The target is 6-phospho-beta-glucosidase from Bacillaceae, represented by this sequence: MEVDFMKKAYGILYEIENLLRYSIEDTMSKEYGNDWFLKAPLTMKYQLYKKSFSSFYYHELISLIKGYPCFTTKFNSSAIIQLQETIPIRNKIAHCKALTQEEYDKLEVAHYATKMSVLSEVIIKLKNKMVYI

The starting nanobody, numbered sequentially rather than by an antibody scheme, is: QVQLQESGGGLVQAGGSLRLSCAASGSGFSRKTLGWYRQAPGKQREFVAISSRTYSTAAGSVKGRFTISRDNAKNTVYLQMNSLEPEDTAVYYCNVLEGFDEYWGQGTQVTVSA

A model of the two together, with the target as the first chain:
Amino acid sequence: MEVDFMKKAYGILYEIENLLRYSIEDTMSKEYGNDWFLKAPLTMKYQLYKKSFSSFYYHELISLIKGYPCFTTKFNSSAIIQLQETIPIRNKIAHCKALTQEEYDKLEVAHYATKMSVLSEVIIKLKNKMVYI
Amino acid sequence: QVQLQESGGGLVQAGGSLRLSCAASGSGFSRKTLGWYRQAPGKQREFVAISSRTYSTAAGSVKGRFTISRDNAKNTVYLQMNSLEPEDTAVYYCNVLEGFDEYWGQGTQVTVSA
Repeated sequence: MEVDFMKKAYGILYEIENLLRYSIEDTMSKEYGNDWFLKAPLTMKYQLYKKSFSSFYYHELISLIKGYPCFTTKFNSSAIIQLQETIPIRNKIAHCKALTQEEYDKLEVAHYATKMSVLSEVIIKLKNKMVYI
Repeated sequence: QVQLQESGGGLVQAGGSLRLSCAASGSGFSRKTLGWYRQAPGKQREFVAISSRTYSTAAGSVKGRFTISRDNAKNTVYLQMNSLEPEDTAVYYCNVLEGFDEYWGQGTQVTVSA
């Protein structure tokens, strides 16, 4: 497997995770206040978290988004499915295993789904005016 | 330089069919993931279907009614839309994904009347 292929895959995954963390911080703090990490599970009658948010693994970020209703207007069912498909892919990257082309393509799809979900006011026609060589 | 041009939109009555086309310029079409997205007035753009070199899939809301296909010789991706409903009314956009980036066509209007 070519190193450049895996470097790009890692970069895509890195951006997905950080967009998810941004969206969680932004959305949860707006809904539950600055101490949302404590208040949100109390409000939902969920068990309190036993570790810091910064210690959450990739799959836990996705589970959090699924578990709170304030995300339903941002992450639709297609986006959630596309993100869930990347969980085993993330595990392969974390163990330094090579991805197949299908797994890489799924990362690209999840990456765009994450950007669309997080950047709620992107206007397609404005992007068509920016042509790059 | 990627340029995408959608066509095939129009006005159709509920229950009808349309086929959208998206012609792509540039090299490497067969290796790229192309997709269809739609945006209704006042709503956010939503996923409809994608075709990669290795698989294709469609959103659950259109599965069984919409089929994506591609013709690598013509650098074209298609969206066959059957059993159209008024809720399918939107501007339909074709895109291509390339790593961290995405490129879009200008869109084609589909209007489904009751």

All structures and binding outcomes described here are computational predictions, and none comes from an assay.

## Design 1

The first design combines T54Q, L97E and E102S. In the starting nanobody, T54 hydrogen-bonds to target D105, L97 rests against target E108, V109 and Y112, and the binder's E102 forms salt bridges with target K115 and K127. Engineered into this parent, the mutations are predicted to loosen binding greatly, and they are discarded. No reliable pose emerges, but a glutamate at binder position 97 would plausibly lose hydrophobic contact and repel target E108.

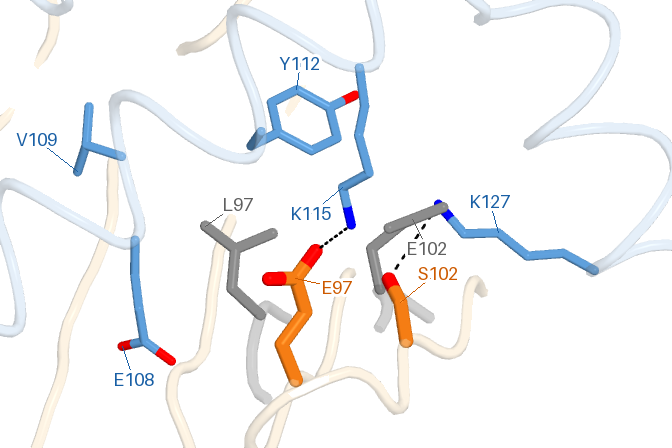
L97E and E102S are shown with target E108, V109, Y112, K115 and K127, with old side chains in gray, new ones in orange and target residues in blue. Here and below, any dashes link polar atoms that lie close in one sampled model; a bond that most other predictions lack is treated as absent in the text.

## Design 2

T54H and L97K alter the same contacts with target D105 and the Y112 region, while G99Y replaces a glycine whose backbone hydrogen-bonds to target E108. Predicted affinity is sharply down, so the parent stands. The binder cannot be placed with confidence. Charge of either sign may suit binder position 97 poorly, although the other mutations could be responsible.

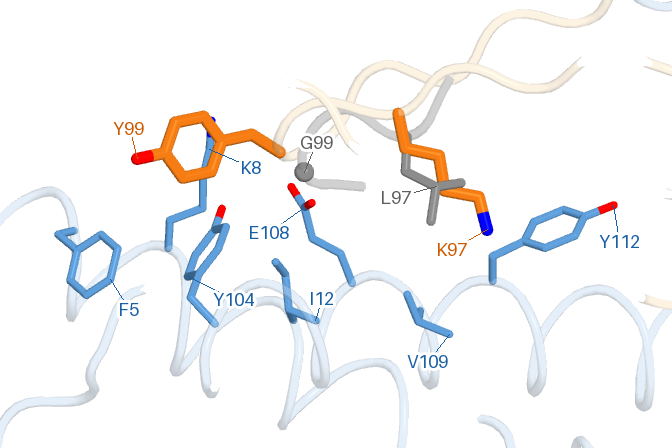
L97K and G99Y are overlaid on the parent's pose near target K8, I12, E108 and Y112.

## Design 3

S52R and G99T change residues that hydrogen-bond to target D105 and E108, respectively. The model indicates a much weaker interface, and neither is kept. The pose is uncertain; arginine could in principle pair with target D105, but may be too long for the space that serine occupies.

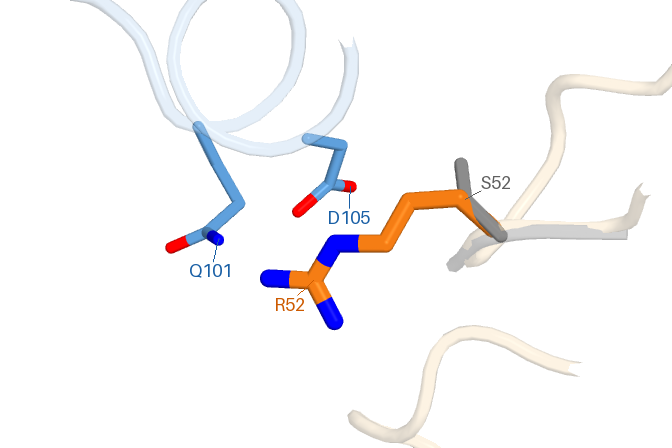
S52R is overlaid on the parent's pose beside target Q101 and D105.

## Design 4

R53G removes a side chain lying against target Q101, G99N alters the glycine bonded to target E108, and E102L replaces the partner of target K115 and K127. Together they are expected to loosen binding considerably, leaving the parent in place.

The binder shifts. Its L102 packs against target Y112, K115 and M116, while G53 and N99 only graze target D105 and K8, and S52 loses its hydrogen bond. The new packing apparently fails to compensate for the lost polar contacts.

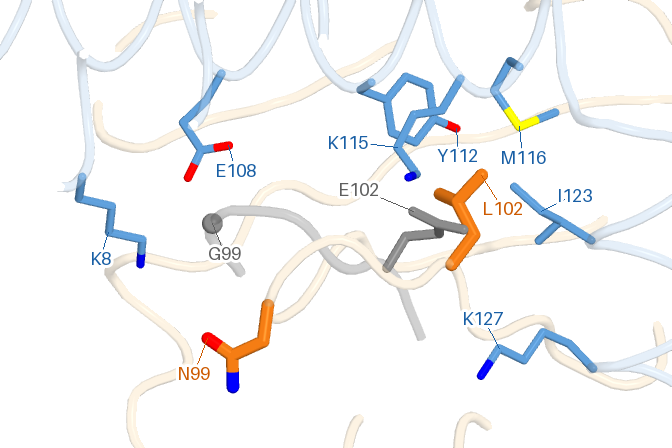
E102L and G99N appear with target K8, E108, Y112, K115, M116 and K127.

## Design 5

G99V and F100S alter neighbouring CDR3 residues. G99 bonds to target E108, and the F100 ring lies against target G11, I12, E15 and H111. Computed affinity falls steeply, and the pair is dropped. No dependable pose is found, but serine would offer far less packing surface, and branched valine may restrict a turn that glycine allows.

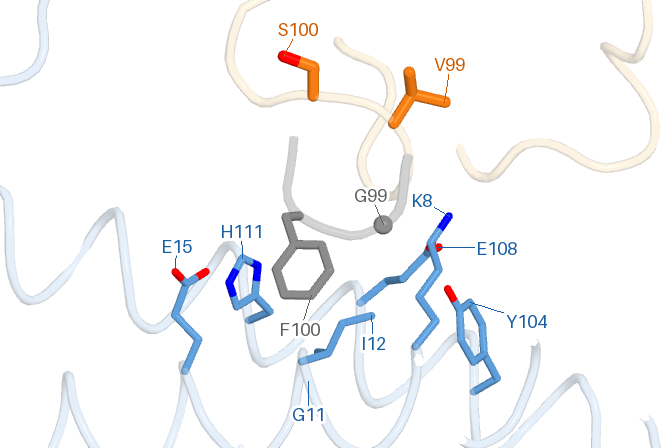
F100S and G99V are overlaid on the parent's pose near target G11, I12, E15, E108 and H111.

## Design 6

A59P and Y103D affect peripheral residues: A59 just reaches target S78, and Y103 has no stable target contact. According to the model, the interface weakens greatly, so neither is retained. The pose is unresolved, and the parent's contacts do not explain the loss. Proline or the new charge might disturb the nanobody's own structure.

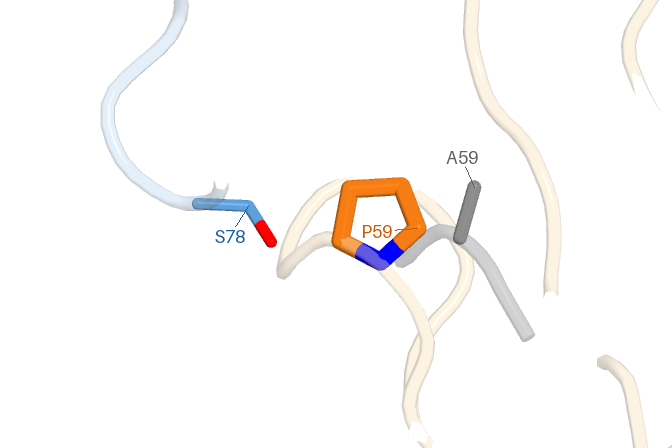
A59P is shown beside target S78.

## Design 7

R31T and T33V both lie in CDR1, where R31 makes no lasting contact and T33 brushes target D105, E108 and V109. Introduced into the parent, they are predicted to tighten binding, and this design becomes the new parent.

V33 now packs against target E108 and Y112, while T31 only approaches target E108. The pose shifts, bringing binder Y37 into a hydrogen bond with target Y112 and binder I50 against the same ring, at the expense of the bond from S52 to target D105. Exchanging a hydroxyl for a methyl group plausibly suits this aromatic surface, although the two mutations are not tested separately.

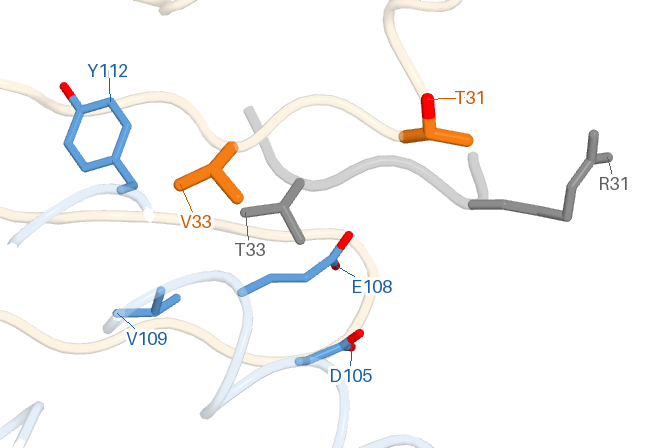
T33V and R31T appear with target D105, E108, V109 and Y112.

## Design 8

This design combines Y55T, L97G and F100H. In the shifted parent, Y55 hydrogen-bonds to target E85, L97 contacts target Y112, K115 and M116, and F100 lies among target E15, L19, K115, L119 and V122. Predicted affinity drops sharply, and the parent is kept. No trustworthy pose results; shrinking or polarising three packing residues probably removes too much hydrophobic surface.

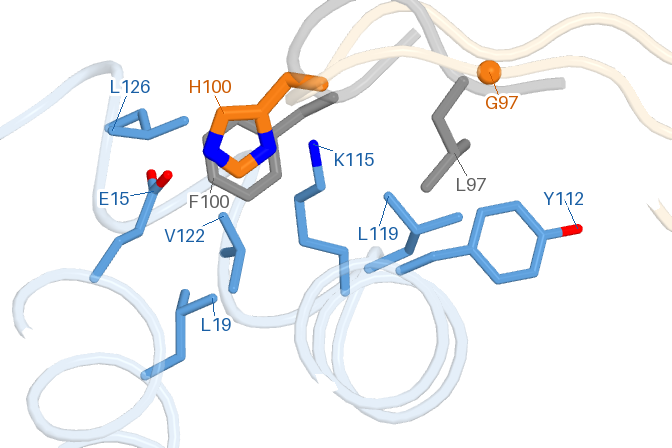
F100H and L97G are overlaid on the parent's pose near target L19, Y112, K115, L119 and V122.

## Design 9

Y55R replaces the tyrosine that bonds to target E85 and leans on target K106 and V109, while F100I replaces the ring beside target L19 and L119. The modelled interface is much weaker, and both are rejected. The binder's placement is uncertain. Arginine may be repelled by target K106, and isoleucine, though hydrophobic, lacks the broad face of a ring.

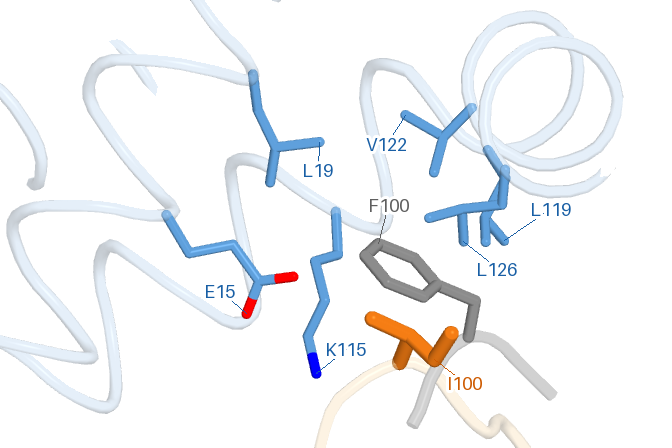
F100I is overlaid on the parent's pose among target E15, L19, K115, L119 and V122.

## Design 10

T54I changes a residue that bonds to target D105 through both side chain and backbone, and F100W changes the ring in the patch around target L19. In the parent background, these mutations are predicted to tighten binding, and both are carried forward.

I54 keeps the backbone bond and packs against target Q101 and E102, while the backbones of binder R53 and Y55 gain bonds to target D105. W100 covers target L19, K115, V118, L119 and V122. Either the larger ring or a better-seated CDR2 could account for the gain, and the T54 hydroxyl appears dispensable.

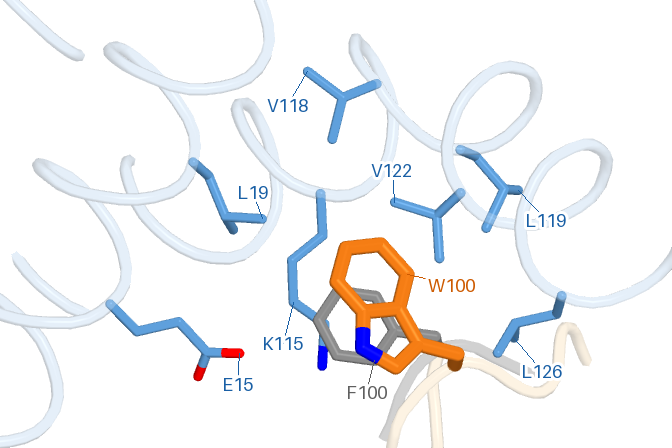
F100W is shown with target L19, K115, V118, L119 and V122.

## Design 11

S52E alters a serine touching target D105, and Y55L replaces the tyrosine that bonds to target E85 and covers target D105, K106 and V109. Expected affinity is far lower, so the parent remains. Although no pose is reliable, glutamate would put like charges together at target D105, and leucine's side chain cannot hydrogen-bond to target E85.

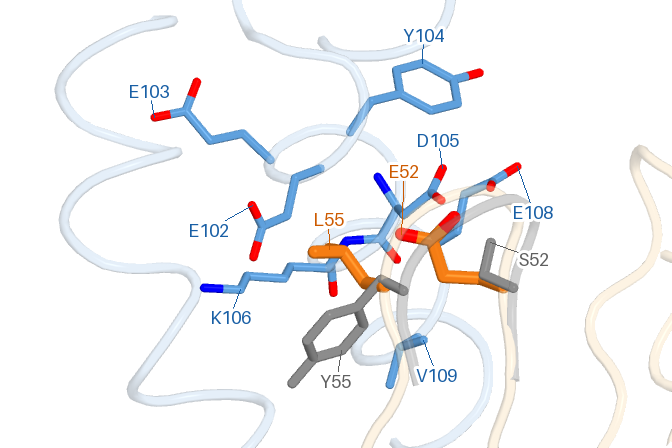
Y55L and S52E are overlaid on the parent's pose near target D105, K106 and V109.

## Design 12

N95I, L97F and E102I all fall in CDR3. N95 hydrogen-bonds to target Y112, L97 contacts target Y112, K115 and M116, and binder E102 now rests on target L119. The model indicates a weaker interface, and the set is discarded.

I95 makes no stable contact, F97 touches only target Y112 and M116, and I102 meets target M116. Binder Y37 also loses its bond to target Y112, although the G99 backbone gains one. Added hydrophobicity alone thus seems insufficient here.

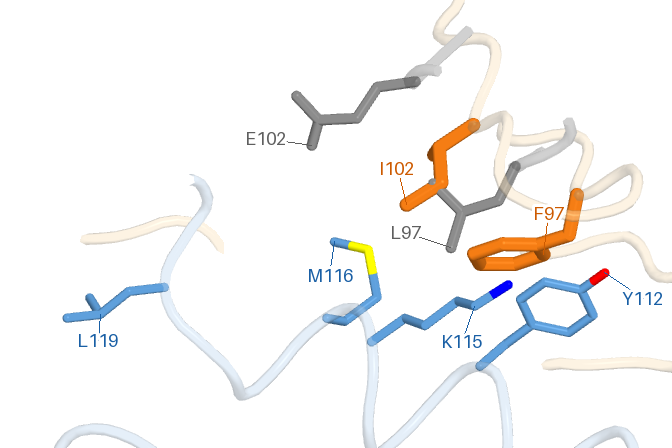
L97F and E102I appear with target Y112, K115, M116 and L119.

## Design 13

S52A changes the serine against target D105, and L97W changes the leucine against target Y112, K115 and M116. Engineered into the parent, the pair is predicted to tighten binding, giving a new parent.

A52 preserves its contact without a hydroxyl. W97 retains all of leucine's partners and extends to target I123, while binder N95 gains packing against target Y112 and M116. In exchange, Y37 loses its bond to target Y112, and W100 leaves target V118 and L119. The indole's reach along the helix, which phenylalanine does not achieve, may explain the gain, though S52A could contribute.

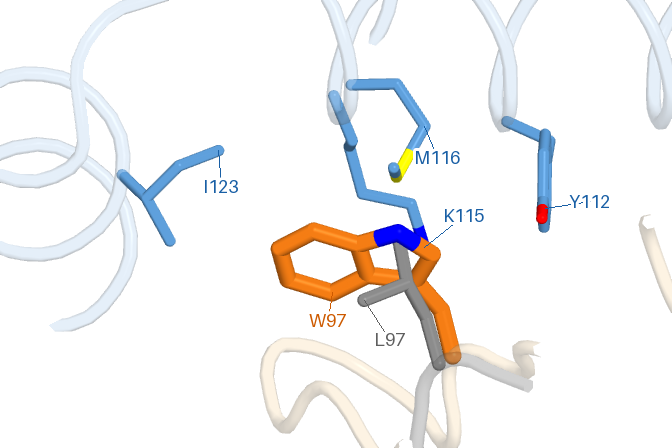
L97W is shown against target Y112, K115, M116 and I123.

## Design 14

T31K, at the edge of target E108, accompanies W97Y and W100Y. W97 spans the target helix from Y112 to I123, while W100 contacts target E15, L19, K115, I123, K127 and M130 and hydrogen-bonds to target Y132. Computed affinity is sharply down, and the parent is retained.

K31 remains peripheral. Y97 and Y100 form hydrogen bonds to target H111 and E15, respectively, but neither reaches target I123, and binder D101 loses its salt bridge to target K127. The new bonds seem a poor exchange for broad tryptophan packing.

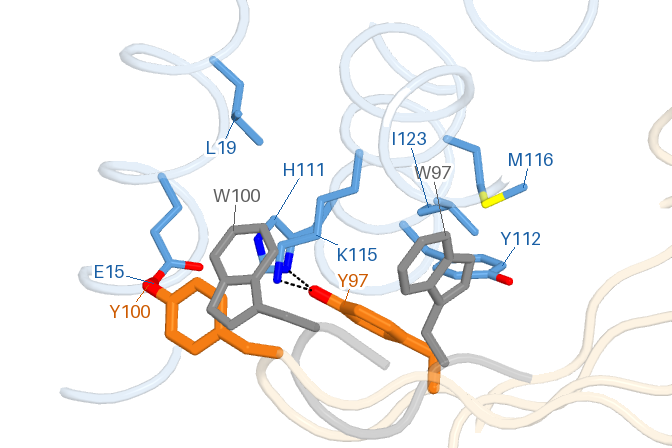
W100Y and W97Y appear with target E15, L19, H111, Y112, K115 and I123.

## Design 15

T31G removes a side chain that grazes target E108, and G99Y replaces a glycine whose backbone now bonds to target K115. The model reports a greatly weakened interface, so neither is adopted. Both contacts persist, and binder W100 loses only its contact with target M130. So small a change hardly explains the outcome, which may instead reflect the loop's need for glycine at position 99.

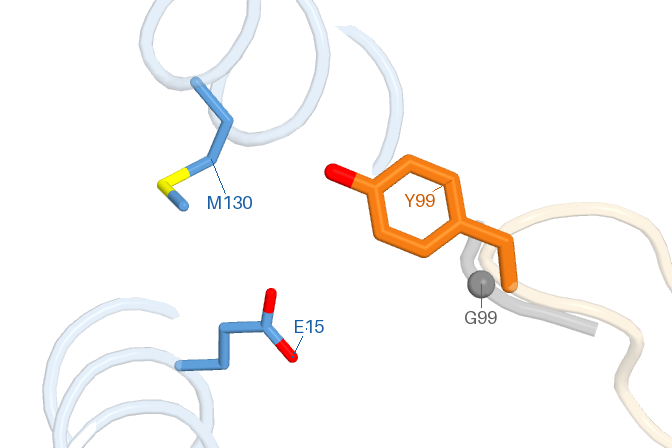
G99Y is shown with target E15 and M130.

## Design 16

L34I and S56T change residues without stable target contacts, while E102V changes one that only skims target M116. Added to the parent, they are predicted to tighten binding, and all three are kept.

I34 and T56 still make no stable contact, and V102 remains marginal. Binder Y55 and N95 even lose packing against target E102 and M116, respectively. The contacts therefore do not explain the gain; the three β-branched residues might favor the nanobody's bound conformation.

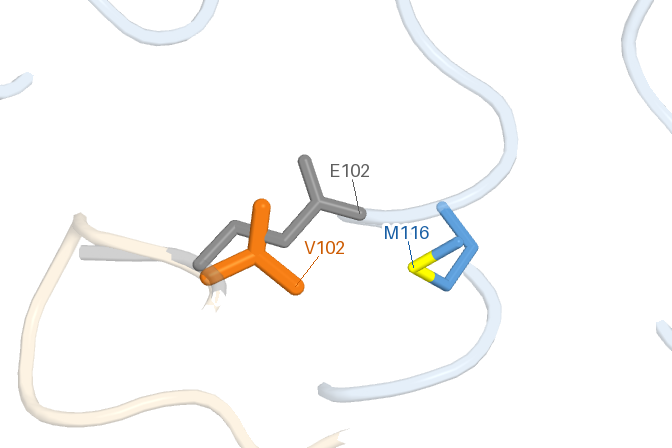
E102V is shown beside target M116.

## Design 17

Y55W, A59I and D101N alter residues that respectively hydrogen-bond to target E85, brush target S78 and form a salt bridge with target K127. Predicted affinity is down, and the parent stands.

W55 keeps its backbone bond to target D105 and meets target E102, but loses target E85 and V109. I59 has no stable contact, and N101 scarcely reaches target K127. The loss of two polar interactions is a likely cause.

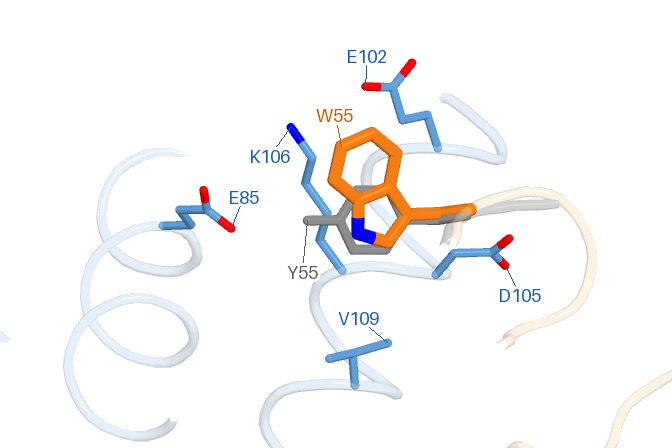
Y55W appears with target E85, E102, D105, K106 and V109.

## Design 18

This design combines G35M, I50H and W100N. G35 lies at the edge of target Y112, I50 packs against target V109 and Y112, and W100 fills the patch around target L19, I123, L126 and M130. The model indicates a far weaker interface, and the mutations are dropped.

M35 gains contact with target V109 and Y112, but binder H50, Y37 and N95 all lose packing on that tyrosine. N100 offers only a hydrogen bond to target K115. Disruption of both packing regions probably outweighs the methionine's contribution.

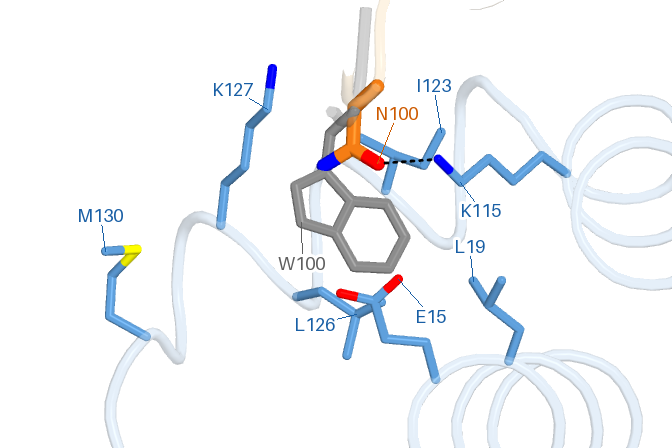
W100N is shown with target L19, K115, I123, L126, K127 and M130.

## What the target favors

Design 16 is the best overall and is predicted to bind far better than the starting nanobody. It carries R31T, T33V, L34I, S52A, T54I, S56T, L97W, F100W and E102V.

Its sequence is: QVQLQESGGGLVQAGGSLRLSCAASGSGFSTKVIGWYRQAPGKQREFVAISARIYTTAAGSVKGRFTISRDNAKNTVYLQMNSLEPEDTAVYYCNVWEGWDVYWGQGTQVTVSA

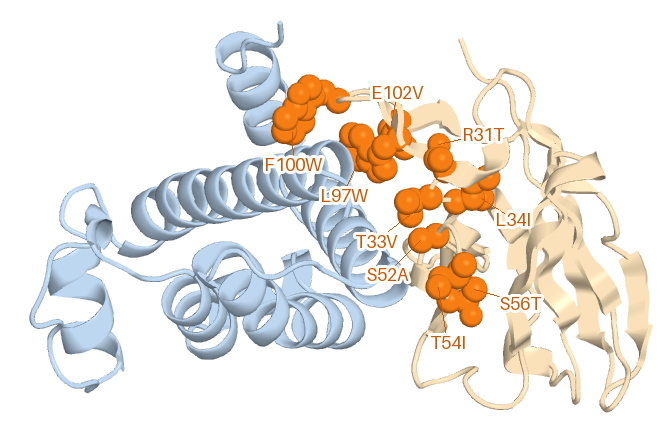
The final complex shows the target in pale blue and the binder in pale orange, with side chains that differ from the start as orange spheres.

Because every design changes several residues, preferences at single positions remain inferences. The predictions favor broad nonpolar packing on the target's helices. Binder V33, Y37, I50 and W97 surround target Y112, with N95 supplying a hydrogen bond, while W100 covers the patch around target L19, I123 and M130. Tryptophan fares best at binder positions 97 and 100, supported by glycine at 99 and an aspartate at 101 that pairs with target K127.

In CDR2, the favored arrangement has a small residue at 52, backbone hydrogen bonds from positions 53 to 55 to target D105, and a tyrosine at 55 that reaches target E85. The predictions disfavor designs with charge at binder position 52 or 97, smaller or more polar replacements for either tryptophan, or any of the tested substitutions of Y55 and G99.